Mutations in a nanobody designed against a peptidase domain

The starting design is a nanobody (VHH) of 118 residues, modelled against a Peptidase S24/S26A/S26B/S26C domain-containing protein from Alphaproteobacteria. All structures and binding outcomes here come from computational prediction, and none has been tested in an experiment. Numbering runs sequentially along each chain and follows no antibody scheme.

Target sequence: MIRIYKITGNSMYPEYCDKDYLLVFTLFKKQFIKNNQNIVFIHSRLGLIIKKIVSIDYLNKTFCVKGNNSQSISSEMLGIINFSQIKGVPLLHIKNNSN

Starting nanobody sequence: EVQLVESGGGLVQPGGSLRLSCAASDYLFSYAAVGWYRQAPGKGREFVAAISSGGSTEYADSVKGRFTISRDNSKNTVYLQMNSLRAEDTAVYYCAANYEGQLTGPYWGQGTQVTVSS

Here is the predicted structure of the unmutated complex.
């Protein structure tokens, strides 16, 4: 299943910007996630969110994520994310070209 | 899921003041951009004011000079100080929060009624 999202605000500067579109693939094998990949998941406190994977524990089926800049919520504050929270992977990023 | 609670609404005479609060019990609230919106009966929801996580502010032209948005991150609260209130300010006031990377949004409060009548 593929879902499309319109990004509002300055969500993940500089990678994702206001009015960009994101196509997300929701059916995939979670063992194929890898470090430095952007991932879409339900965060227990923040809801549906996109972040970048910084580390993966395949044995415990968990991972940690980060934002893209120094003002982003830290990996420590975001906490450890379970594979069960994953909702999809970005397939296509359609930039609006607003610098 | 983040929940927002507005408070501070009420009945006030023209020229009066009210201070609205938007509070969350989520310690990540300091990372959210927060805005105030209002909806009068029979009208669409309109932008009032916003404050970024870094403290930058924006106001609708209709409220500039009368309303002040501020935040106290130690209390996880955003305020809207409304001075020199007019009858046309009568509306339900909503706060909304948006987090970096959020794909659905924003989170909305339930609203607080502000009524300005002589």
């Amino acid at each position: 299943m593929i879902r499309i999202y319109k990004i509002t605000g300055n969500s993940m500067y500089p990678e994702y910007c206001d009015k960009d579109y994101l196509l997300v693939f929701t059916l995939f094998k979670k063992q194929f996630i890898k470090n430095n990949q952007n991932i879409v998941f339900i965060h227990s406190r923040l809801g549906l969110i996109i972040k970048k994977i910084v580390s993966i524990d395949y044995l415990n089926k968990t991972f940690c994520v980060k934002g893209n800049n120094s003002q982003s919520i830290s990996s420590e504050m975001l906490g450890i994310i379970n594979f069960s929270q994953i909702k999809g992977v970005p397939l296509l990023h359609i930039k609006n070209n607003s610098n | 899921e983040v929940q927002l609670v507005e408070s501070g609404g009420g009945l006030v005479q023209p020229g009066g003041s009210l201070r609205l609060s938007c509070a969350a019990s989520d310690y990540l609230f300091s990372y959210a951009a927060v805005g105030w919106y209002r909806q009068a009966p029979g009208k669409g929801r309109e932008f009032v004011a916003a404050i970024s996580s870094g403290g930058s502010t924006e106001y609708a032209d209709s409220v500039k000079g009368r309303f002040t948005i501020s935040r106290d991150n130690s209390k996880n609260t955003v305020y809207l100080q409304m001075n020199s209130l007019r009858a046309e300010d009568t509306a339900v006031y909503y706060c909304a929060a948006n987090y970096e990377g959020q794909l659905t949004g924003p989170y909305w409060g339930q609203g607080t009624q502000v009524t300005v009548s002589s």

The nanobody's CDR3 lies along a target strand, forming backbone hydrogen bonds to Leu48 and Ile50 and a salt bridge to Lys51. Its CDR1 meets the target's Arg45, Leu46, Ser72, Ile73 and Met77. Each round mutates the nanobody and compares it with the baseline, the best design up to that point.

Round 1 puts aspartate in place of Tyr99, a CDR3 residue that packs against the target's Leu46. The mutation is computed to be unfavorable and is dropped. The variant has no reliable pose, probably because a short, charged side chain cannot cover leucine as a ring does.

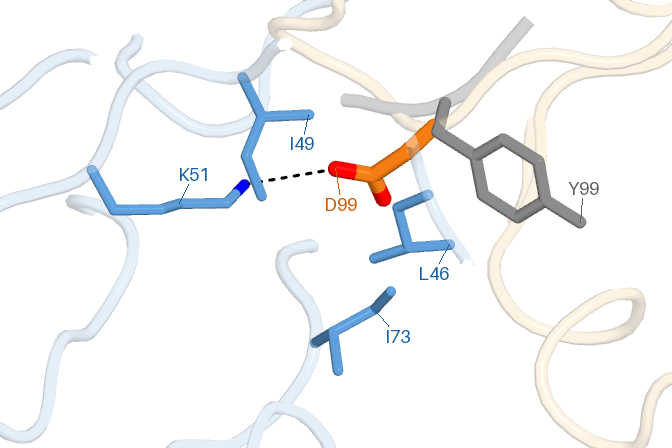
Aspartate in place of Tyr99, with the old side chain gray, the new one orange, and the target's Leu46, Ile49, Lys51 and Ile73 blue. The close-ups each come from a single predicted structure, whose polar contacts are dashed; the discussion ignores those that don't recur across predictions.

Round 2 tries valine in place of Gln102 in CDR3, which only grazes the target's Ser11, Leu48 and Ile49. The modelled interaction gets stronger, and the variant becomes the baseline. Valine packs against Ile49, and its branched, nonpolar side chain likely suits an extended backbone beside a hydrophobic strand.

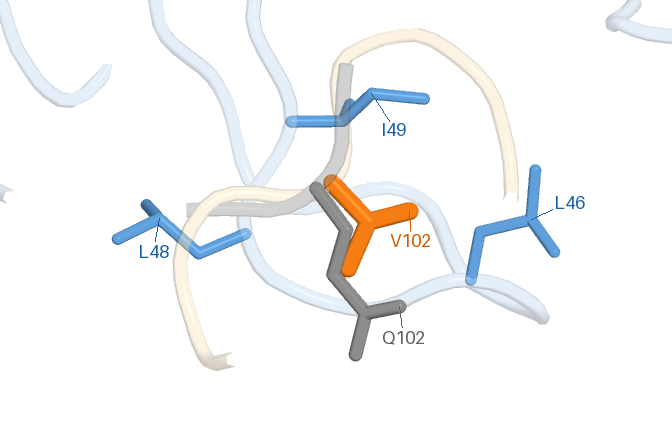
Valine in place of Gln102, with the target's Leu46, Leu48 and Ile49.

Round 3 sets phenylalanine in place of both Gly101 and Leu103 in CDR3. The glycine's backbone bonds to the target's Ile50, while the leucine bonds to Leu48 and packs against Tyr5, Val40, Leu48 and Ile50. The pair is predicted to destabilize the complex severely and is discarded. No dependable pose emerges, and either ring may crowd the paired backbones.

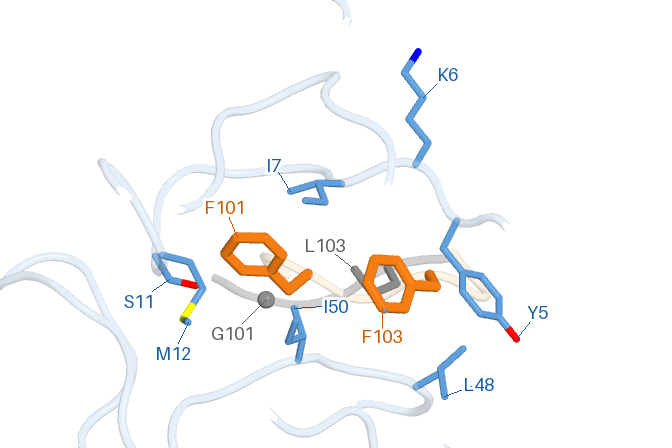
Phenylalanine in place of Gly101 and Leu103, with target residues including Tyr5, Ser11, Leu48 and Ile50.

Round 4 places tyrosine in place of Asn98, a CDR3 residue in faint contact with the target's Thr8 and Gly9. This is predicted to be beneficial and is kept. The ring rests on Gly9, plausibly because glycine leaves its backbone open to a flat partner.

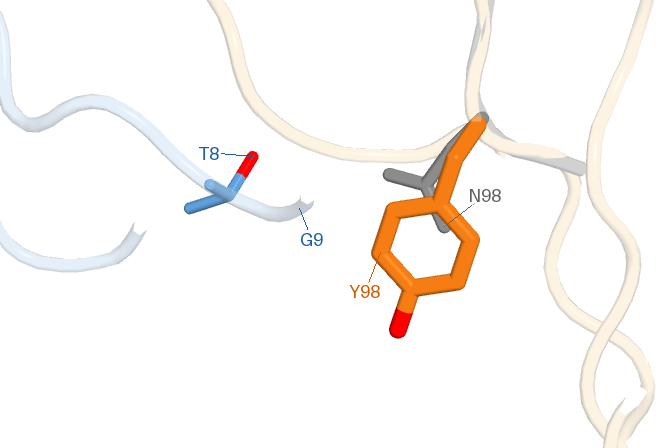
Tyrosine in place of Asn98, with the target's Thr8 and Gly9.

Round 5 combines serine in place of Glu100 with arginine in place of Gly101. The CDR3 glutamate forms the salt bridge to the target's Lys51, hydrogen bonds to Asn68 and Ser72, and touches Met12; the glycine pairs with Ile50. The result is computed to be highly unfavorable, so the baseline stands. The pose becomes uncertain. Removing an acid and adding a base near Lys51 could both contribute.

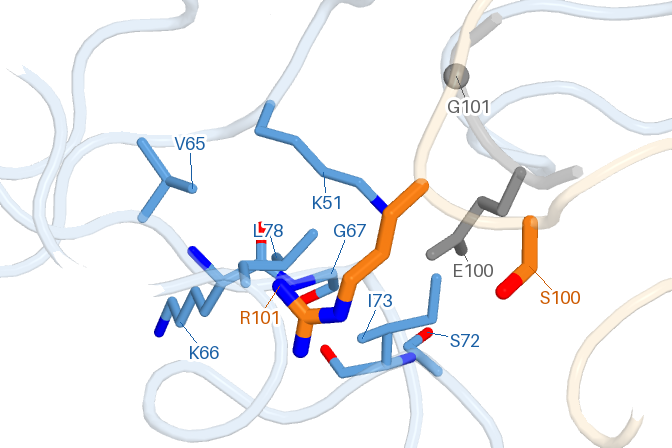
Serine in place of Glu100 and arginine in place of Gly101, laid onto the earlier design's pose, with target residues including Lys51, Gly67 and Ser72.

Round 6 has glutamate in place of Tyr27 and leucine in place of Val102. The CDR1 tyrosine lies against the target's Arg45 and Met77, and the valine packs on Ile49 and makes a backbone bond to Ser11. The pair is predicted to be neutral and is not adopted. Glu27 forms a salt bridge to Arg45, but Leu102 only skims the strand, so a gain and a loss may cancel.

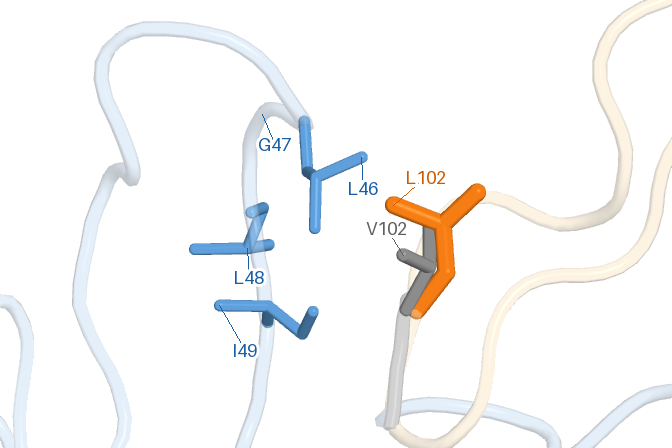
Leucine in place of Val102, with the target's Leu46, Gly47, Leu48 and Ile49.

Round 7 introduces leucine in place of Tyr31, which packs from CDR1 against the target's Ser72 and Ile73, and proline in place of Gly101, the backbone partner of the target's Ile50. The modelled interaction gets much weaker, and neither is kept. The variant cannot be placed with confidence. Proline lacks an amide hydrogen and could disrupt backbone pairing, though losing the ring may also matter.

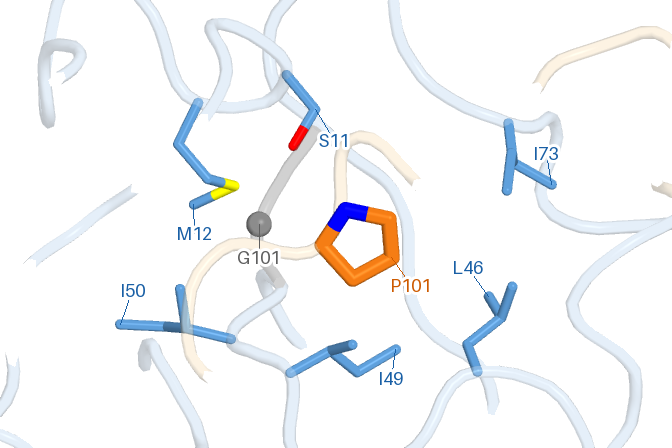
Proline in place of Gly101, with target residues including Ser11, Ile49 and Ile50.

Round 8 uses tyrosine in place of Gly101 and tryptophan in place of Leu103, which bond to the target's Ile50 and Leu48 respectively, with the leucine also packing among Tyr5, Val40 and Ile50. These are predicted to be strongly deleterious and are dropped. As in round 3, no trustworthy pose results, suggesting too little room for rings at both positions.

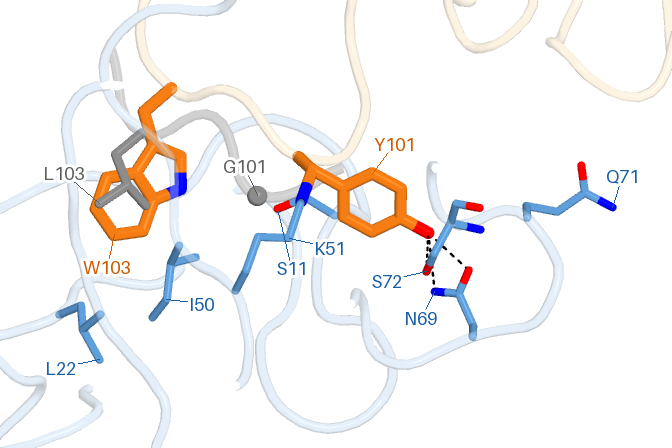
Tyrosine in place of Gly101 and tryptophan in place of Leu103, with target residues including Ser11, Leu22, Ile50 and Lys51.

Round 9 tests histidine in place of Tyr31, which contacts the target's Ser72 and Ile73, and arginine in place of Tyr99, which contacts Leu46. The mutations are predicted to destabilize the complex greatly, leaving the baseline as it is. The pose is again unresolved. Both new side chains are more polar and probably suit this hydrophobic patch poorly.

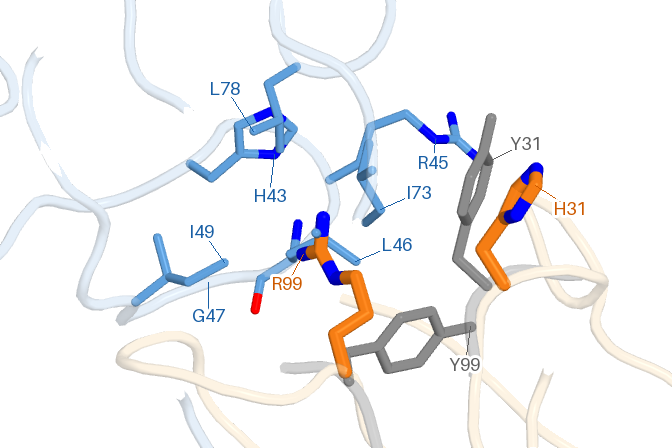
Histidine in place of Tyr31 and arginine in place of Tyr99, laid onto the earlier design's pose, with target residues including Arg45, Leu46 and Ile73.

Round 10 pairs aspartate in place of Tyr27, which packs against the target's Arg45 and Met77, with phenylalanine in place of Tyr107, a CDR3 residue hydrogen bonded to the target's Leu46 backbone. The combination is computed to be favorable and becomes the baseline. Asp27 forms a salt bridge to Arg45 and Phe107 packs against Leu46. The nanobody's framework Val2 gains a backbone bond to Arg45, while its Tyr98 leaves the target's Gly9. Charge pairing and nonpolar packing may each help.

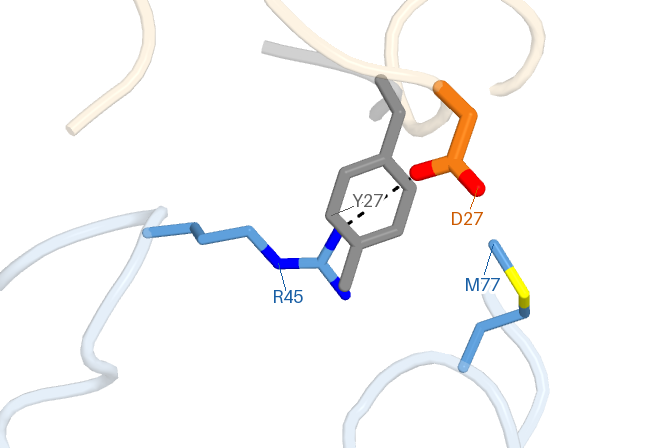
Aspartate in place of Tyr27, with the target's Arg45 and Met77.

Round 11 puts glutamine in place of Ser53, a CDR2 residue that brushes the target's Gln71. The modelled interaction is essentially unchanged, and serine stays. Glutamine finds no lasting contact, as expected at the edge of an interface.

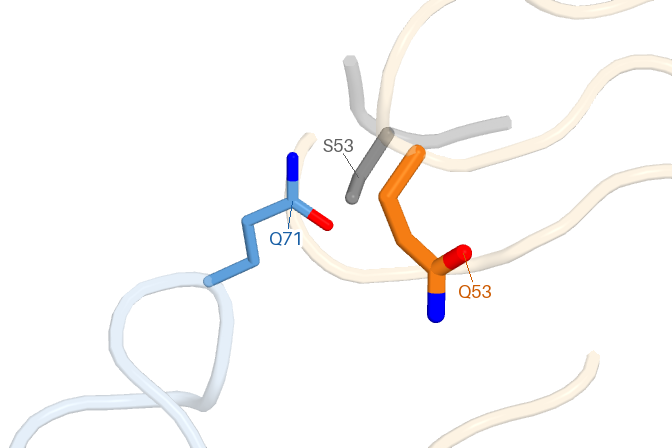
Glutamine in place of Ser53, with the target's Gln71.

Round 12 tries aspartate in place of Gly101, whose backbone bonds to the target's Ile50. This is predicted to be neutral and is not carried forward. Aspartate keeps that bond and adds a salt bridge to Lys51 and a hydrogen bond to Asn68. However, the nanobody's Glu100 loses its backbone bond to Lys51, and its Leu103 leaves the target's Val40. A small acid thus appears to fit, with gains offset by losses nearby.

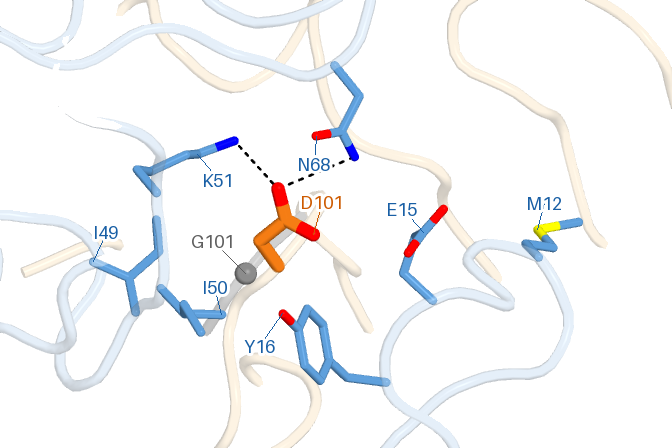
Aspartate in place of Gly101, with target residues including Ile50, Lys51 and Asn68.

Round 13 sets leucine in place of Asp27 and asparagine in place of Glu100, the salt bridge partners of the target's Arg45 and Lys51 respectively. The modelled interaction gets weaker, and both are discarded. Leu27 has no stable contact, while Asn100 keeps a backbone bond to Lys51 and turns to the target's Ser11. The loss of one or both charge pairs is the likely cause.

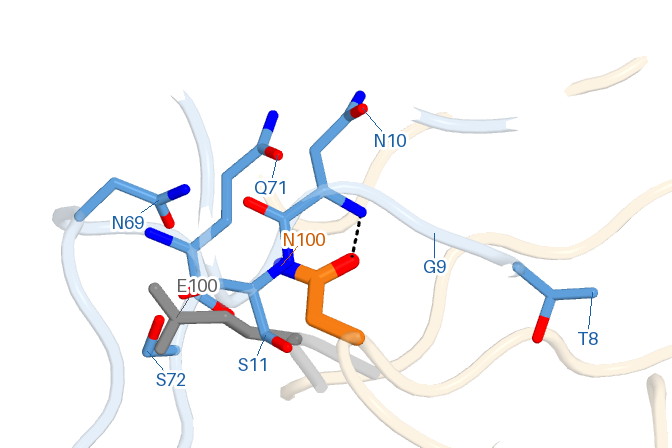
Asparagine in place of Glu100, with target residues including Asn10, Ser11 and Ser72.

Round 14 tests tyrosine alone in place of Glu100, which engages the target's Lys51, Asn68 and Ser72. It is predicted to be severely deleterious and is dropped. Tyrosine packs against the target's Ser11, Met12, Tyr13 and Asn68 and makes hydrogen bonds of its own, but loses Lys51 and Ser72. Added packing apparently cannot replace a well-placed carboxylate.

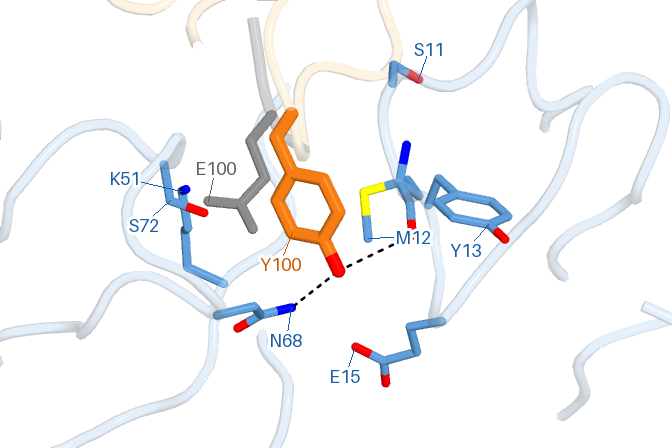
Tyrosine in place of Glu100, with target residues including Ser11, Met12, Tyr13, Lys51 and Asn68.

Round 15 introduces tryptophan in place of Tyr99 and arginine in place of Thr104, CDR3 residues that pack against the target's Leu46 and Leu48 respectively. Together they are predicted to stabilize the complex, and both are kept. Trp99 spans Leu46 and Ile73, while Arg104 retains Leu48 and hydrogen bonds to the target's Lys6 backbone. Longer reach may explain the gain, though the two contributions cannot be separated.

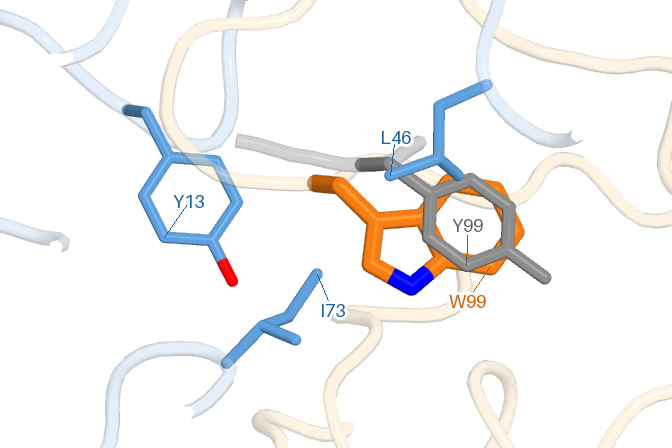
Tryptophan in place of Tyr99, with the target's Tyr13, Leu46 and Ile73.

Round 16 has isoleucine in place of Val102, which contacts the target's Ile49, and valine in place of Arg104, which contacts Lys6 and Leu48. The pair is computed to be unfavorable, so the baseline holds. Packing on Ile49 and Leu48 survives, but the Lys6 bond disappears, as does a backbone bond from the nanobody's Gly105 to the target's Gly9. The nanobody's Glu100 also comes near the target's like-charged Glu15. Any of these could account for the decline.

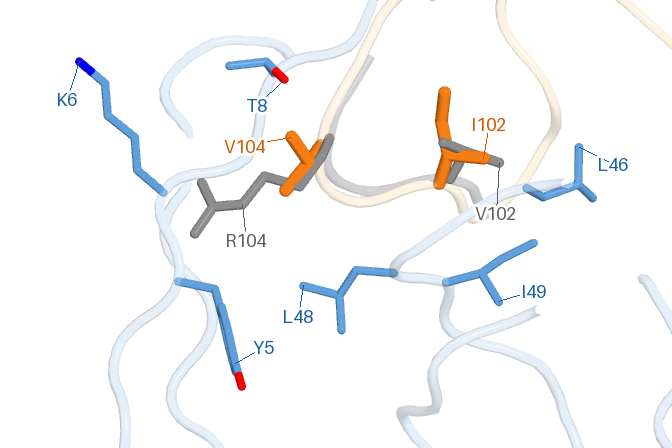
Isoleucine in place of Val102 and valine in place of Arg104, with target residues including Lys6, Leu48 and Ile49.

Round 17 combines phenylalanine in place of Tyr31 with asparagine in place of Tyr98. The first tyrosine packs against the target's Ser72, Ile73 and Met77, and the second now covers Gly9, Asn10, Met12 and Tyr13. The modelled interaction gets stronger, giving a new baseline. Phe31 keeps the same partners, Asn98 bonds to the Asn10 backbone and touches Met12, and the nanobody's Gly101 gains a backbone bond to the target's Ser11. This reverses round 4, perhaps because intervening mutations have changed how CDR3 sits.

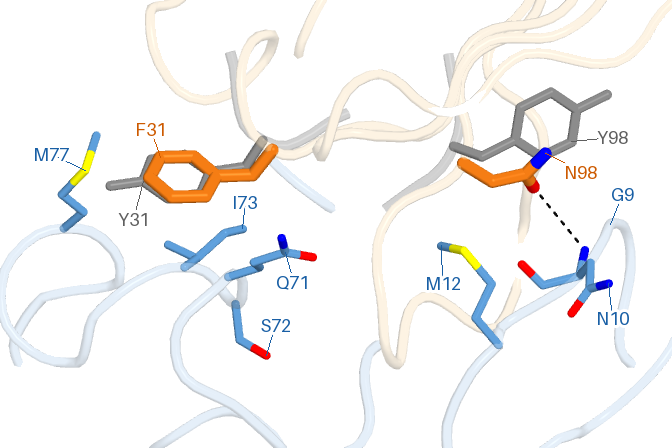
Phenylalanine in place of Tyr31 and asparagine in place of Tyr98, with target residues including Asn10, Met12, Ile73 and Met77.

Round 18 puts leucine in place of Asp26, which forms a salt bridge from CDR1 to the target's Arg45, and serine in place of Gly105, a CDR3 residue whose backbone bonds to the target's Thr8 and Gly9. The pair is predicted to destabilize the complex sharply and is dropped. Leu26 makes no persistent contact and Ser105 scarcely reaches Thr8. Two separate anchors are lost, and either could be responsible.

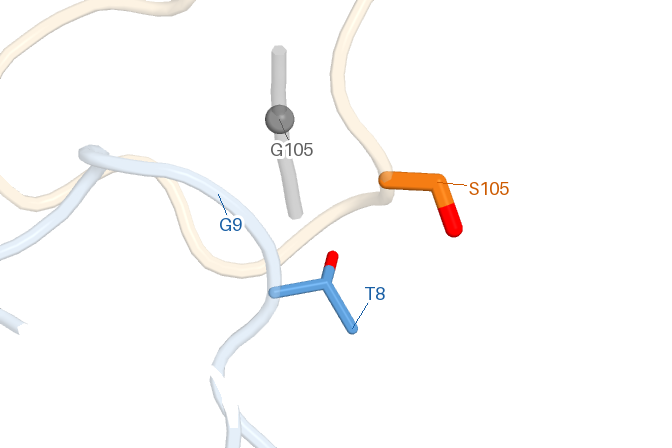
Serine in place of Gly105, with the target's Thr8 and Gly9.

Round 19 tries tyrosine in place of Phe31, which packs against the target's Ser72, Ile73 and Met77. The mutation is predicted to be neutral, and phenylalanine stays. Tyrosine keeps Ser72 and Ile73 but not Met77. Since the hydroxyl matters little, the gain in round 17 probably comes mainly from Asn98.

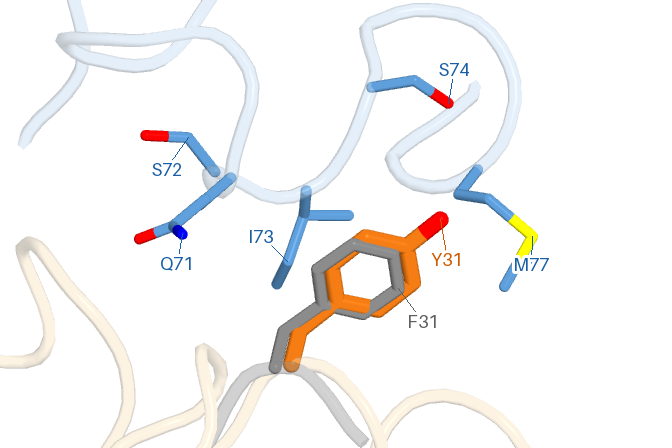
Tyrosine in place of Phe31, with target residues including Ser72, Ile73 and Met77.

The best design is the one from round 17. It has a confidently modelled interface and is predicted to bind far better than the start, from which it differs by Asp27, Phe31, Trp99, Val102, Arg104 and Phe107.

Final nanobody sequence: EVQLVESGGGLVQPGGSLRLSCAASDDLFSFAAVGWYRQAPGKGREFVAAISSGGSTEYADSVKGRFTISRDNSKNTVYLQMNSLRAEDTAVYYCAANWEGVLRGPFWGQGTQVTVSS

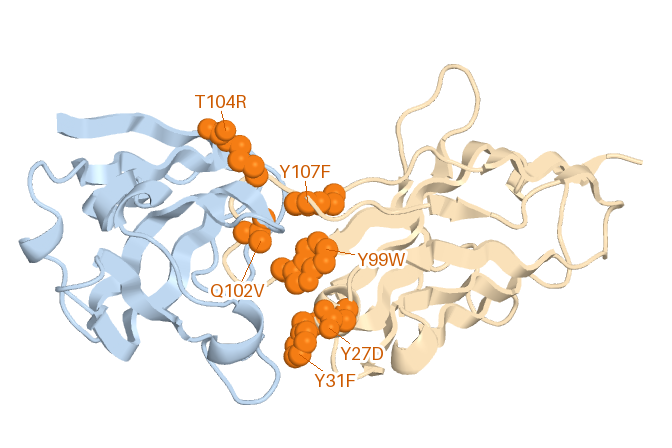
The whole final complex, with the target pale blue, the nanobody pale orange, and side chains that differ from the start as orange spheres.

Against this target, the predictions favor a CDR3 that pairs its backbone with the Leu48 to Ile50 strand and the Thr8 to Ser11 loop. On the nanobody, that means glycine or a small acid at 101, valine at 102, leucine at 103 and glycine at 105, with arginine at 104 reaching the target's Lys6 backbone. They favor glutamate at 100 for the target's Lys51, the anchor best supported by a single mutation, and acids at 26 and 27 for its Arg45. The target's hydrophobic Leu46, Ile73 and Met77 are best covered by aromatic rings at nanobody positions 31, 99 and 107, alongside Leu28. The preference at 98 depends on context, with asparagine favored in the final setting. The predictions argue against charge at 99, removal of the acids, and bulky or rigid residues within the paired backbone, although much of that evidence comes from mutations made two at a time.